# Reading the interface between a small helical binder and a bacterial monooxygenase

The target is a bacterial antibiotic biosynthesis monooxygenase, and the sequence shown may be only one domain of it.

Target sequence: MSEPTASSERPAPPVGSVVRLWHGWVETVNKDEYIAYMDRSGMAGYRETPGNRGAYIMSRDHEDGRSTIVTVSYWESFDAIRAFAGDEIDRARFYPEDDQFLVDREWIVTHYTVGA

Starting binder, 92 residues: NKIEPGPFVVYVKGNEVVLADIKTGEPEIFRFKSKKEVRAFLKENLDVVQEQLLKYSDDEIIEAVMKSGASEEEARKALREILRIVNELQRQ

Predicted complex (target, then binder):
Amino acid sequence: MSEPTASSERPAPPVGSVVRLWHGWVETVNKDEYIAYMDRSGMAGYRETPGNRGAYIMSRDHEDGRSTIVTVSYWESFDAIRAFAGDEIDRARFYPEDDQFLVDREWIVTHYTVGA
Amino acid sequence: NKIEPGPFVVYVKGNEVVLADIKTGEPEIFRFKSKKEVRAFLKENLDVVQEQLLKYSDDEIIEAVMKSGASEEEARKALREILRIVNELQRQ
Repeated sequence: MSEPTASSERPAPPVGSVVRLWHGWVETVNKDEYIAYMDRSGMAGYRETPGNRGAYIMSRDHEDGRSTIVTVSYWESFDAIRAFAGDEIDRARFYPEDDQFLVDREWIVTHYTVGA
Repeated sequence: NKIEPGPFVVYVKGNEVVLADIKTGEPEIFRFKSKKEVRAFLKENLDVVQEQLLKYSDDEIIEAVMKSGASEEEARKALREILRIVNELQRQ
């Protein structure tokens, strides 16, 4: 007996997708401005790239007046990432505006494969 | 042992830190007794190393390292290594 179909959009990327993860740090007073900048620049660029399945910015405020910024992006494959990043996929890419905000940054972007 | 920014890329070869001219690959070489001393030198100069990484694309860095005498494979490895070292050193 087949079940009636009521499909909903699936929220998670399929097993085998690649997650690209980066951390940076800013002064909390500048957090909202930096997030808005990244959303309309690097994150918009990711979302327009073939094979991208989503790009998000998260943050956490700390008591010392700084905030961690996390970018998370989902990709159908490593090949999709290489197509925009070239062979050195782990190298973090920065624009001059990043230097105005970042008090610290990861120079390496990490990649994970979705296993479940 | 403080270095200044300039038209070069920075990489590690064994116990040496090499500043390779971006156009010619001509090296300025700082030689050390151990990898620990190499990392100490890079830590002391971390701001310059980071600045030089921001200046140049992958292709520019790889080409300069190749002009200083490395194969393409060695140049790509050198780029990955300096990025890893910088990432580790900024964490303390």

The structures here are computed, and every effect on binding comes from how a structure prediction model rates the modelled interface; none of it was measured in a laboratory.

## Helix 3 beside the target's acidic loop and its 104–107 stretch

What happens if R80, in the middle of the binder's helix 3, becomes tyrosine? The template, meaning the best design so far, is the starting binder, and the edit is R80Y.

Prediction: The variant is predicted to bind worse than the template, which stays as it was. R80 forms a salt bridge with the target's E88. Y80 gives that up and rests against the target's I108 instead. Binder residues L53 and Y56 also lose their backbone hydrogen bonds to the target's R91, and L54 loses its contact with F94. A neutral ring cannot replace arginine's charge beside E88, which probably accounts for part of the loss.

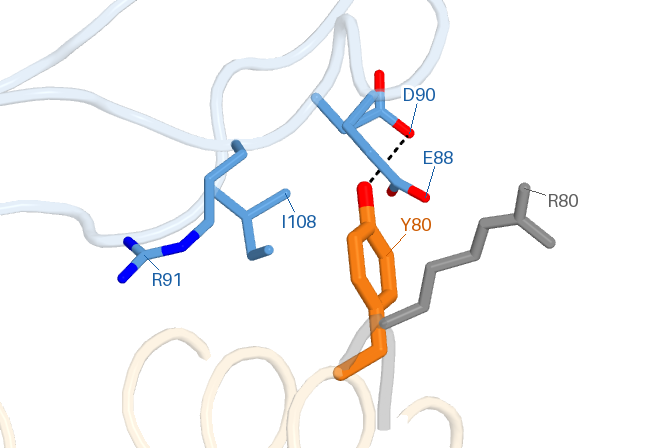
R80Y in close-up, with the old side chain in gray, the new one in orange and the target's E88, D90, R91 and I108 in blue. Here and below, any dashes link polar atoms that lie close in one sampled model; the description keeps to bonds found in a majority of the models.

Further along helix 3, Q90 faces the target's D104, R105 and W107. Does lysine suit that spot, as in Q90K?

Prediction: The edit is predicted to weaken binding greatly, so the template keeps Q90. In the template, Q90 touches D104 and hydrogen-bonds to both W107 and the backbone of R105. The model does not settle on a reliable placement for the variant, so its new contacts cannot be read. One inference is that lysine's charged amine is a poor stand-in for a neutral amide that serves several partners at once, even with the acidic D104 nearby.

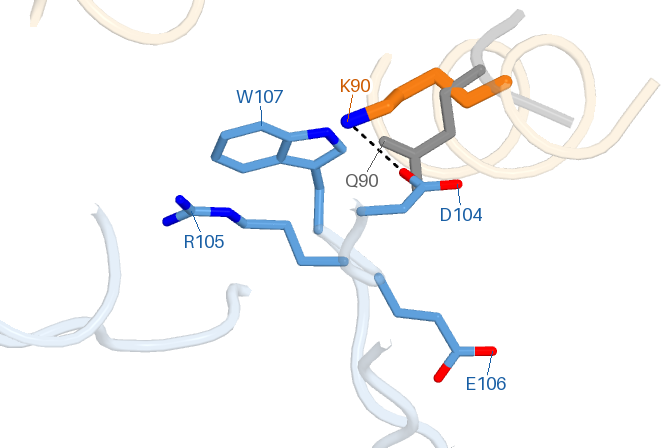
Q90K in close-up, beside the target's D104, R105, E106 and W107.

R76 sits nearer the start of helix 3, facing the target's acidic loop. What does R76Y do there?

Prediction: Binding is predicted to be worse, and R76 stays in the template. The arginine makes salt bridges with two target residues, D87 and E88. With tyrosine the complex is not placed with confidence, so no replacement contacts can be described. The likely cost is the positive charge, which tyrosine lacks, opposite two negative side chains.

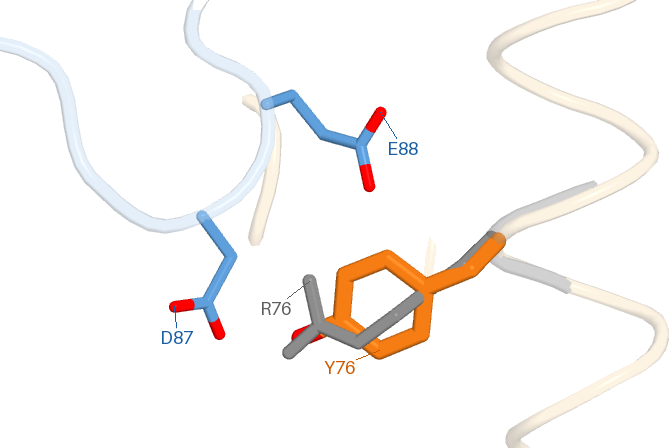
R76Y in close-up, beside the target's D87 and E88.

## Helix 1 against F94 and W107

L54 lies on helix 1, against the target's F94 and W107. Can isoleucine, a side chain of the same size and greasiness, take its place through L54I?

Prediction: This variant is predicted to bind far worse than the template, which keeps L54. Leucine touches both aromatic residues, but the isoleucine version has no dependable modelled position to compare with it. Since size and polarity hardly change, the difference may lie in shape: isoleucine branches closer to the backbone. The contacts themselves cannot confirm that.

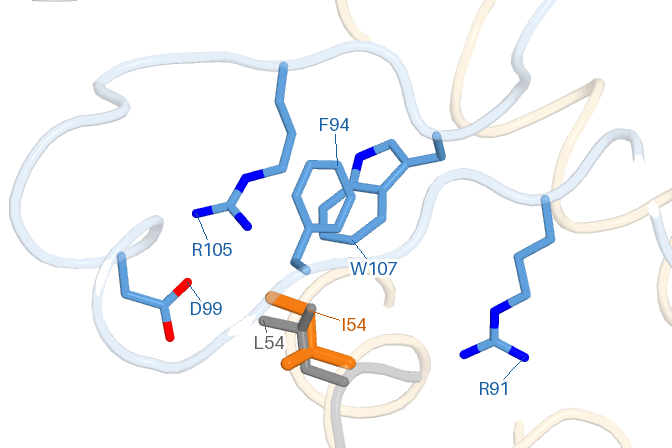
L54I in close-up, with the target's R91, F94, D99, R105 and W107.

One helical turn earlier, Q50 also rests on the target's W107. Would an aromatic partner suit that tryptophan, as in Q50F?

Prediction: Binding is predicted to weaken greatly, and the template is unchanged. Q50 lies against W107 in the template, while the phenylalanine variant yields no trustworthy arrangement at the interface. Two aromatic rings can stack well, but only where there is room. Phenylalanine's bulk may be too much for this position.

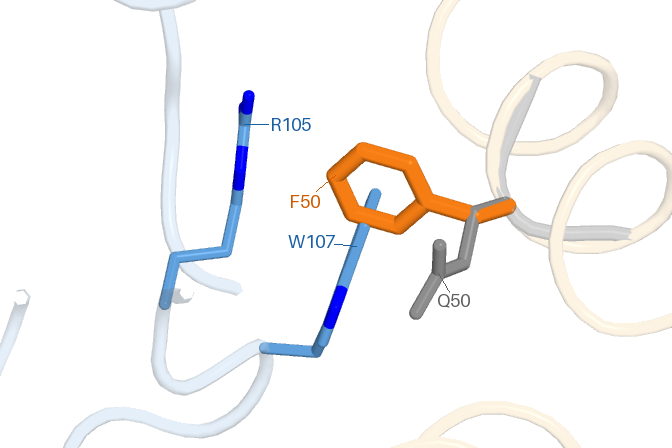
Q50F laid onto the earlier design's pose, with the target's R105 and W107.

## Helix 3 again, from the acidic loop to W107

Back at Q90, what if the amide is kept but the side chain is shortened by one carbon, giving Q90N?

Prediction: The shorter side chain is predicted to bind worse, so Q90 remains. Glutamine touches the target's D104 and hydrogen-bonds to W107 and to the backbone of R105. Asparagine has the same chemical group, yet it makes only slight contact with those three residues. Reach is the likely difference.

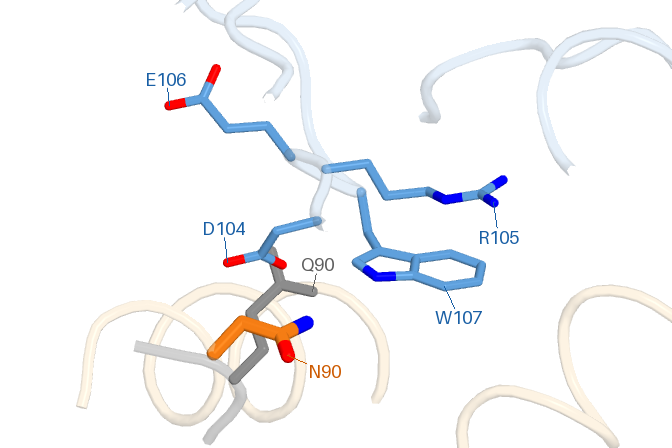
Q90N in close-up, beside the target's D104, R105, E106 and W107.

At R76, opposite the acidic loop, what does a long, flexible but uncharged side chain do, as in R76M?

Prediction: The edit is predicted to weaken binding greatly, and the template keeps its arginine. R76 holds salt bridges with the target's D87 and E88. The methionine variant has no well-defined predicted placement, so there is nothing to list in their place. Like tyrosine at this position, methionine has no positive charge to offer the two acids, which is the simplest reading.

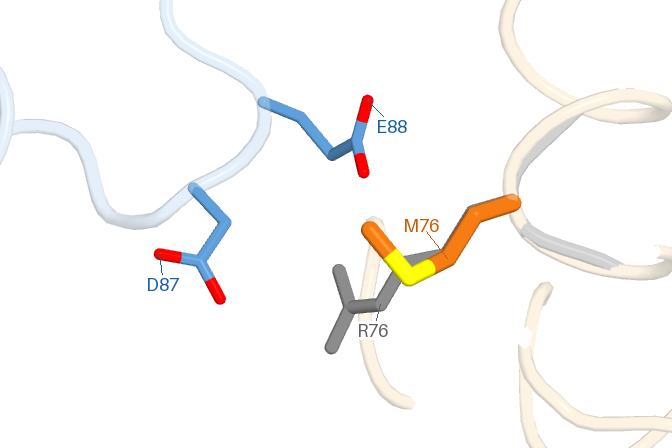
R76M laid onto the earlier design's pose, with the target's D87 and E88.

N87, also on helix 3, sits by the target's W107 and I108. What does one more carbon do here, in N87Q?

Prediction: The variant is predicted to bind better than the template, and it becomes the new template. N87 hydrogen-bonds to the backbone of W107 and touches I108. Q87 keeps both contacts, adds a hydrogen bond to the backbone of I108 and also reaches the target's E106. The longer side chain, with the same amide at its end, probably explains the wider set of contacts.

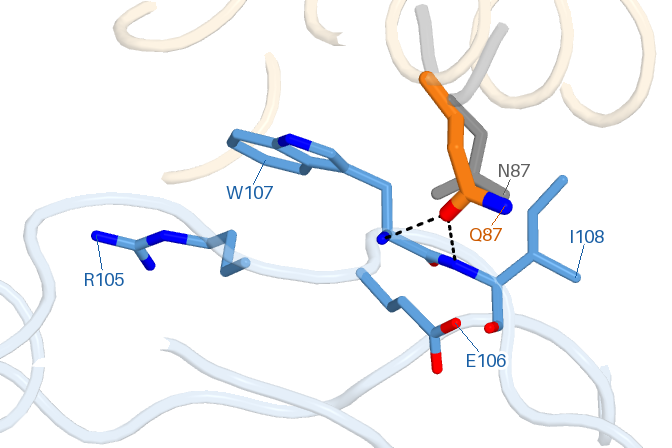
N87Q in close-up, with the target's R105, E106, W107 and I108.

## Helix 2 and its neighbours around E88 and R91

D58 lies on helix 2, close to both acidic and basic target residues. With Q87 now in the template, what does D58S change?

Prediction: Serine is predicted to strengthen binding, and this edit too is carried forward. D58 makes salt bridges with the target's R91 and R93 while lying against E88. S58 still touches E88 and hydrogen-bonds to R91, but the ionic contacts are gone. Losing salt bridges might be expected to hurt. A plausible offset is that the neutral serine no longer sets a negative charge beside the negative E88.

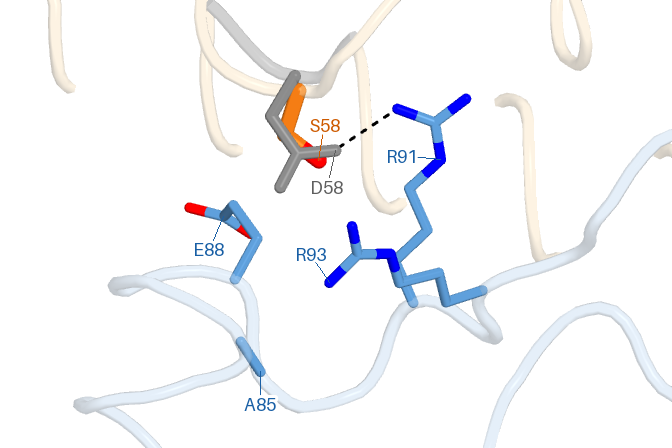
D58S in close-up, with the target's A85, E88, R91 and R93.

L79, on helix 3, also rests against the target's E88. Does swapping one nonpolar side chain for a more flexible one matter, in L79M?

Prediction: Binding is predicted to be about the same, so the template keeps L79. Methionine still touches E88 and adds a contact with the target's R91, while the binder's L54 gains one with R105. These additions bring no clear predicted benefit. The two side chains are similar in size and both nonpolar, which fits the small effect.

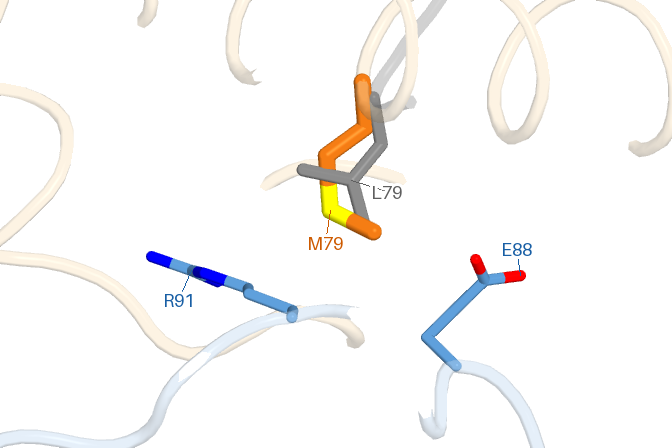
L79M in close-up, beside the target's E88 and R91.

Next door, R80 faces E88 as well. What if the arginine gives way to methionine, in R80M?

Prediction: There is no clear predicted change, and R80 stays. The salt bridge with the target's E88 disappears, and M80 touches I108 instead. The new nonpolar contact may roughly pay for the lost ionic one. Tyrosine at this position made the same exchange in an earlier template, but contacts from helix 1 and the following loop were lost along with it.

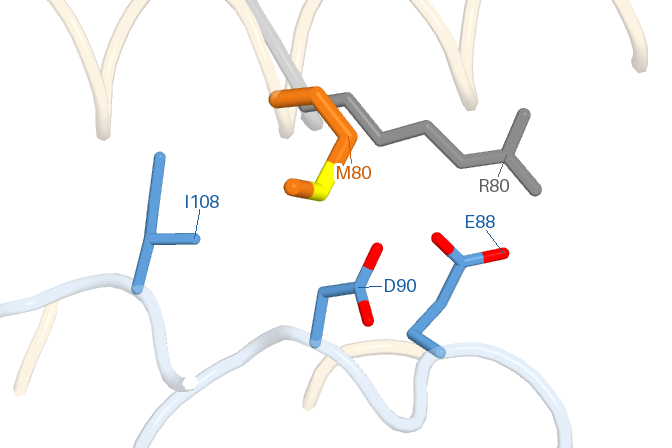
R80M in close-up, with the target's E88, D90 and I108.

S71 sits in a loop of the binder. What does a negative charge do there, in S71E?

Prediction: The variant is predicted to bind about as well as the template, which does not change. Neither serine nor glutamate has a lasting contact with the target. A position this far from the partner would be expected to have little direct influence.

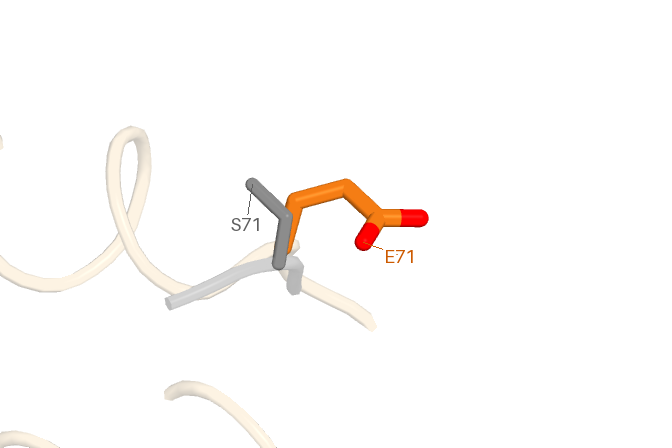
S71E in close-up, where no target residue is close enough to be drawn.

## The end of helix 3, near W25 and E106

The binder's own R91 lies towards the end of helix 3, near the target's W25 and E106. What does a large aromatic side chain do at that position, in R91W?

Prediction: The edit is predicted to strengthen binding, and W91 joins the template. In the template, R91 makes only light contact with W25 and E106. W91 rests firmly against both and hydrogen-bonds to the target's D104. Its broad aromatic surface is a natural match for another tryptophan, which probably helps.

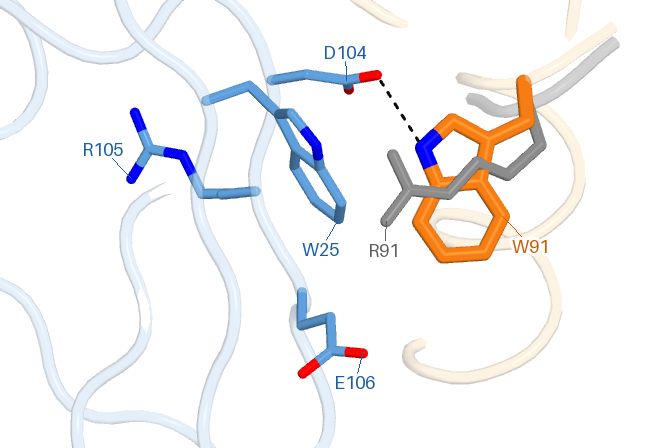
R91W in close-up, with the target's W25, D104, R105 and E106.

Q87, one turn back, reaches the target's 106–108 loop. Could an aromatic side chain work there as well, in Q87F?

Prediction: This variant is predicted to bind far worse, so Q87 is kept. The glutamine touches E106 and W107 and hydrogen-bonds to the backbone of W107 and I108. The phenylalanine version is not positioned reliably by the model. Phenylalanine's side chain cannot form ordinary hydrogen bonds like these, so their loss is a likely part of the cost.

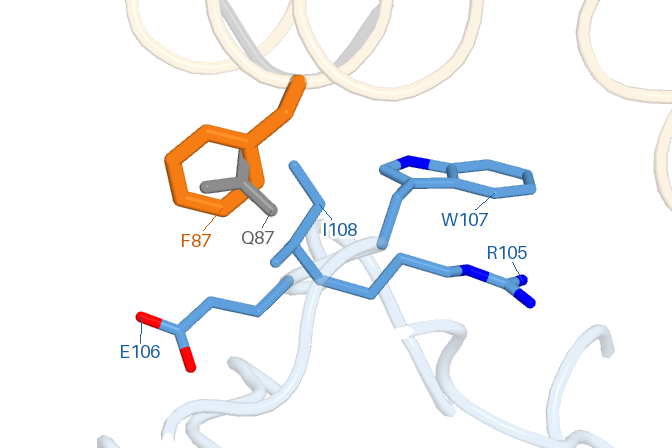
Q87F laid onto the earlier design's pose, with the target's R105, E106, W107 and I108.

## Helix 1 and the loop that follows it

At L54, what does a larger side chain with a hydroxyl group do, in L54Y?

Prediction: Binding is predicted to become far worse, and the template keeps its leucine. L54 touches the target's F94 and W107. Y54 stays on W107 and gains both contact and a hydrogen bond with D99, but it loses F94, and the binder's Q87 no longer touches W107. Tyrosine's extra size probably disturbs a spot that leucine fills well.

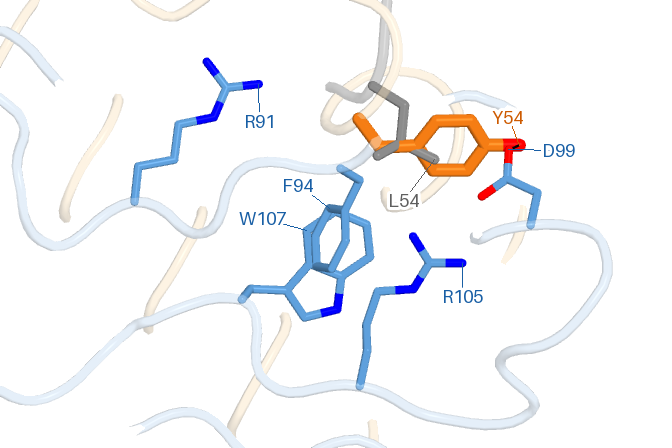
L54Y in close-up, with the target's R91, F94, D99, R105 and W107.

Y56 is in the loop after helix 1. Does its side chain matter, as tested by Y56W?

Prediction: The change is predicted to make little difference, and Y56 stays. Its one listed contact is a hydrogen bond from its backbone to the target's R91, and W56 makes the same one. Because the backbone does the work, exchanging one large aromatic side chain for another would be expected to matter little.

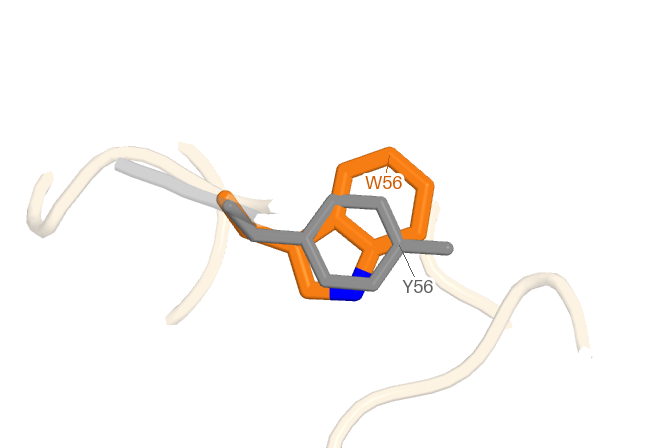
Y56W in close-up, where no target residue is close enough to be drawn.

## Q90 and Q50 on either side of W107

Q90 now has W91 as its neighbour. Would a tyrosine, which can also hydrogen-bond, serve in its place, in Q90Y?

Prediction: The variant is predicted to bind far worse than the template, which keeps Q90. Glutamine touches the target's D104 and hydrogen-bonds to D104, W107 and the backbone of R105. Y90 still touches D104 but swaps those hydrogen bonds for one to the backbone of V103. Around it, W91 loses its hydrogen bond to D104, and L83 and Q87 lose contact with W107; L79 gains contact with E88. The bulky ring probably fits poorly among these neighbours.

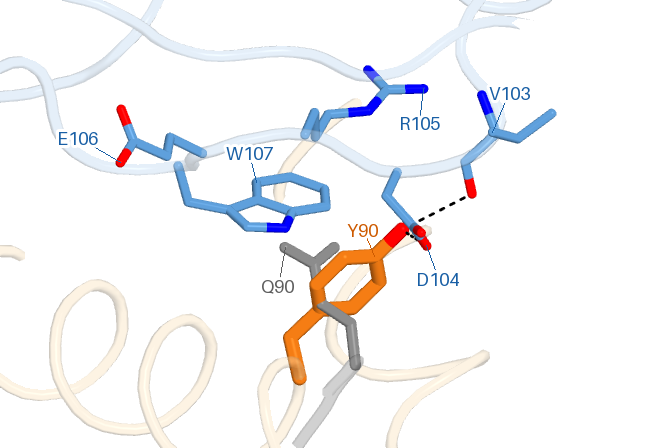
Q90Y in close-up, with the target's V103, D104, R105, E106 and W107.

What if Q90 keeps its length but takes on a negative charge, in Q90E?

Prediction: Binding is predicted to be worse, and the template stands. E90 keeps its hydrogen bond to W107 but loses those to D104 and the backbone of R105. It also sits close to D104, another negative charge, and W91 loses its own bond to that residue. Repulsion between the two acids is the likely problem.

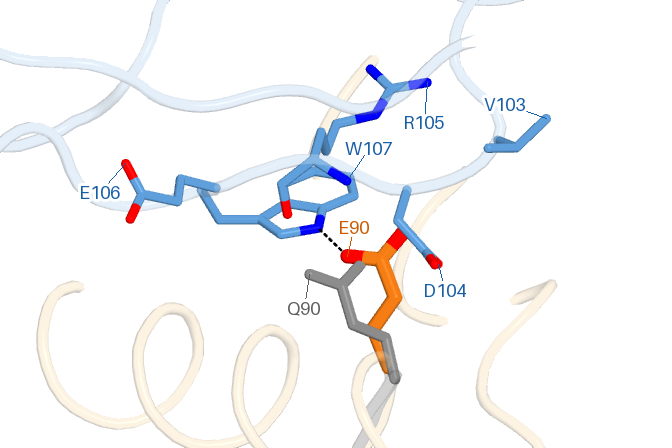
Q90E in close-up, with the target's V103, D104, R105, E106 and W107.

On helix 1, Q50 still lies against W107. What does a much smaller polar side chain do, in Q50S?

Prediction: The result is predicted to be about the same, so Q50 remains. S50 still touches W107, although Q90 loses its hydrogen bond to that tryptophan. A small side chain avoids the crowding that phenylalanine may cause here, but the contacts do not show what makes up for the lost bond.

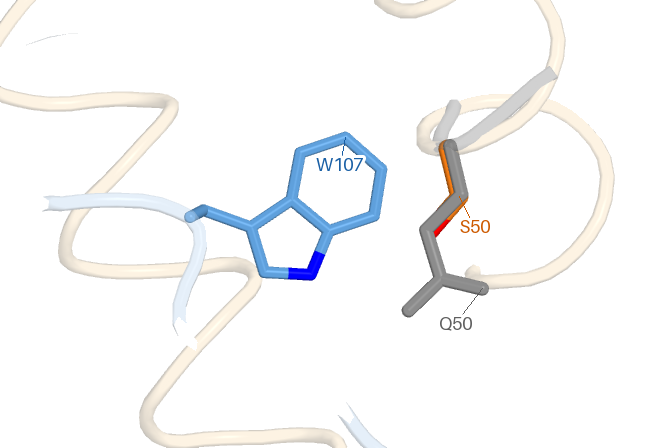
Q50S in close-up, beside the target's W107.

## The finished interface

The best design carries N87Q, D58S and R91W together, and it is predicted to bind far better than the starting binder.

Final binder: NKIEPGPFVVYVKGNEVVLADIKTGEPEIFRFKSKKEVRAFLKENLDVVQEQLLKYSSDEIIEAVMKSGASEEEARKALREILRIVQELQWQ

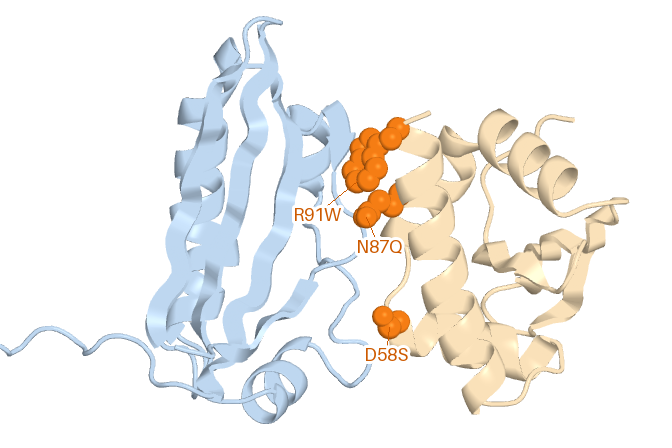
The whole final complex, with the target in pale blue, the binder in pale orange and the side chains that differ from the start as orange spheres.

## What this target wants from a binder

The predictions favor a binder whose helix 3 lies along the target's 104–108 stretch with side chains of the right length and polarity. Position 90 is the most demanding. Glutamine is favored over asparagine, lysine, glutamate and tyrosine, so the site seems to want a neutral amide with full reach, and a negative charge near D104 is best avoided. Position 87 also favors glutamine, which reaches the backbone of W107 and I108; asparagine does less, and phenylalanine is predicted to be far worse. At position 91, the predictions favor tryptophan over arginine, with its broad surface against W25.

Around the acidic loop, keep a positive charge at position 76, since both uncharged replacements are predicted to cost binding. Position 80 is more forgiving: arginine and methionine come out about equal, while tyrosine does worse. At position 58, serine is favored over aspartate, perhaps because it spares E88 a negative neighbour. Leucine and methionine are interchangeable at position 79.

On helix 1, position 54 calls for leucine itself, as both isoleucine and tyrosine are predicted to be far worse. Position 50 accepts glutamine or serine against W107 but not the bulk of phenylalanine. The side chains tried at positions 56 and 71 matter little, which may leave those places free for other needs.

Some doubt remains. L53, L83 and V86 also line the predicted interface, but no edit tested them. Each edit was judged in the template of its moment, so its effect could differ in another background.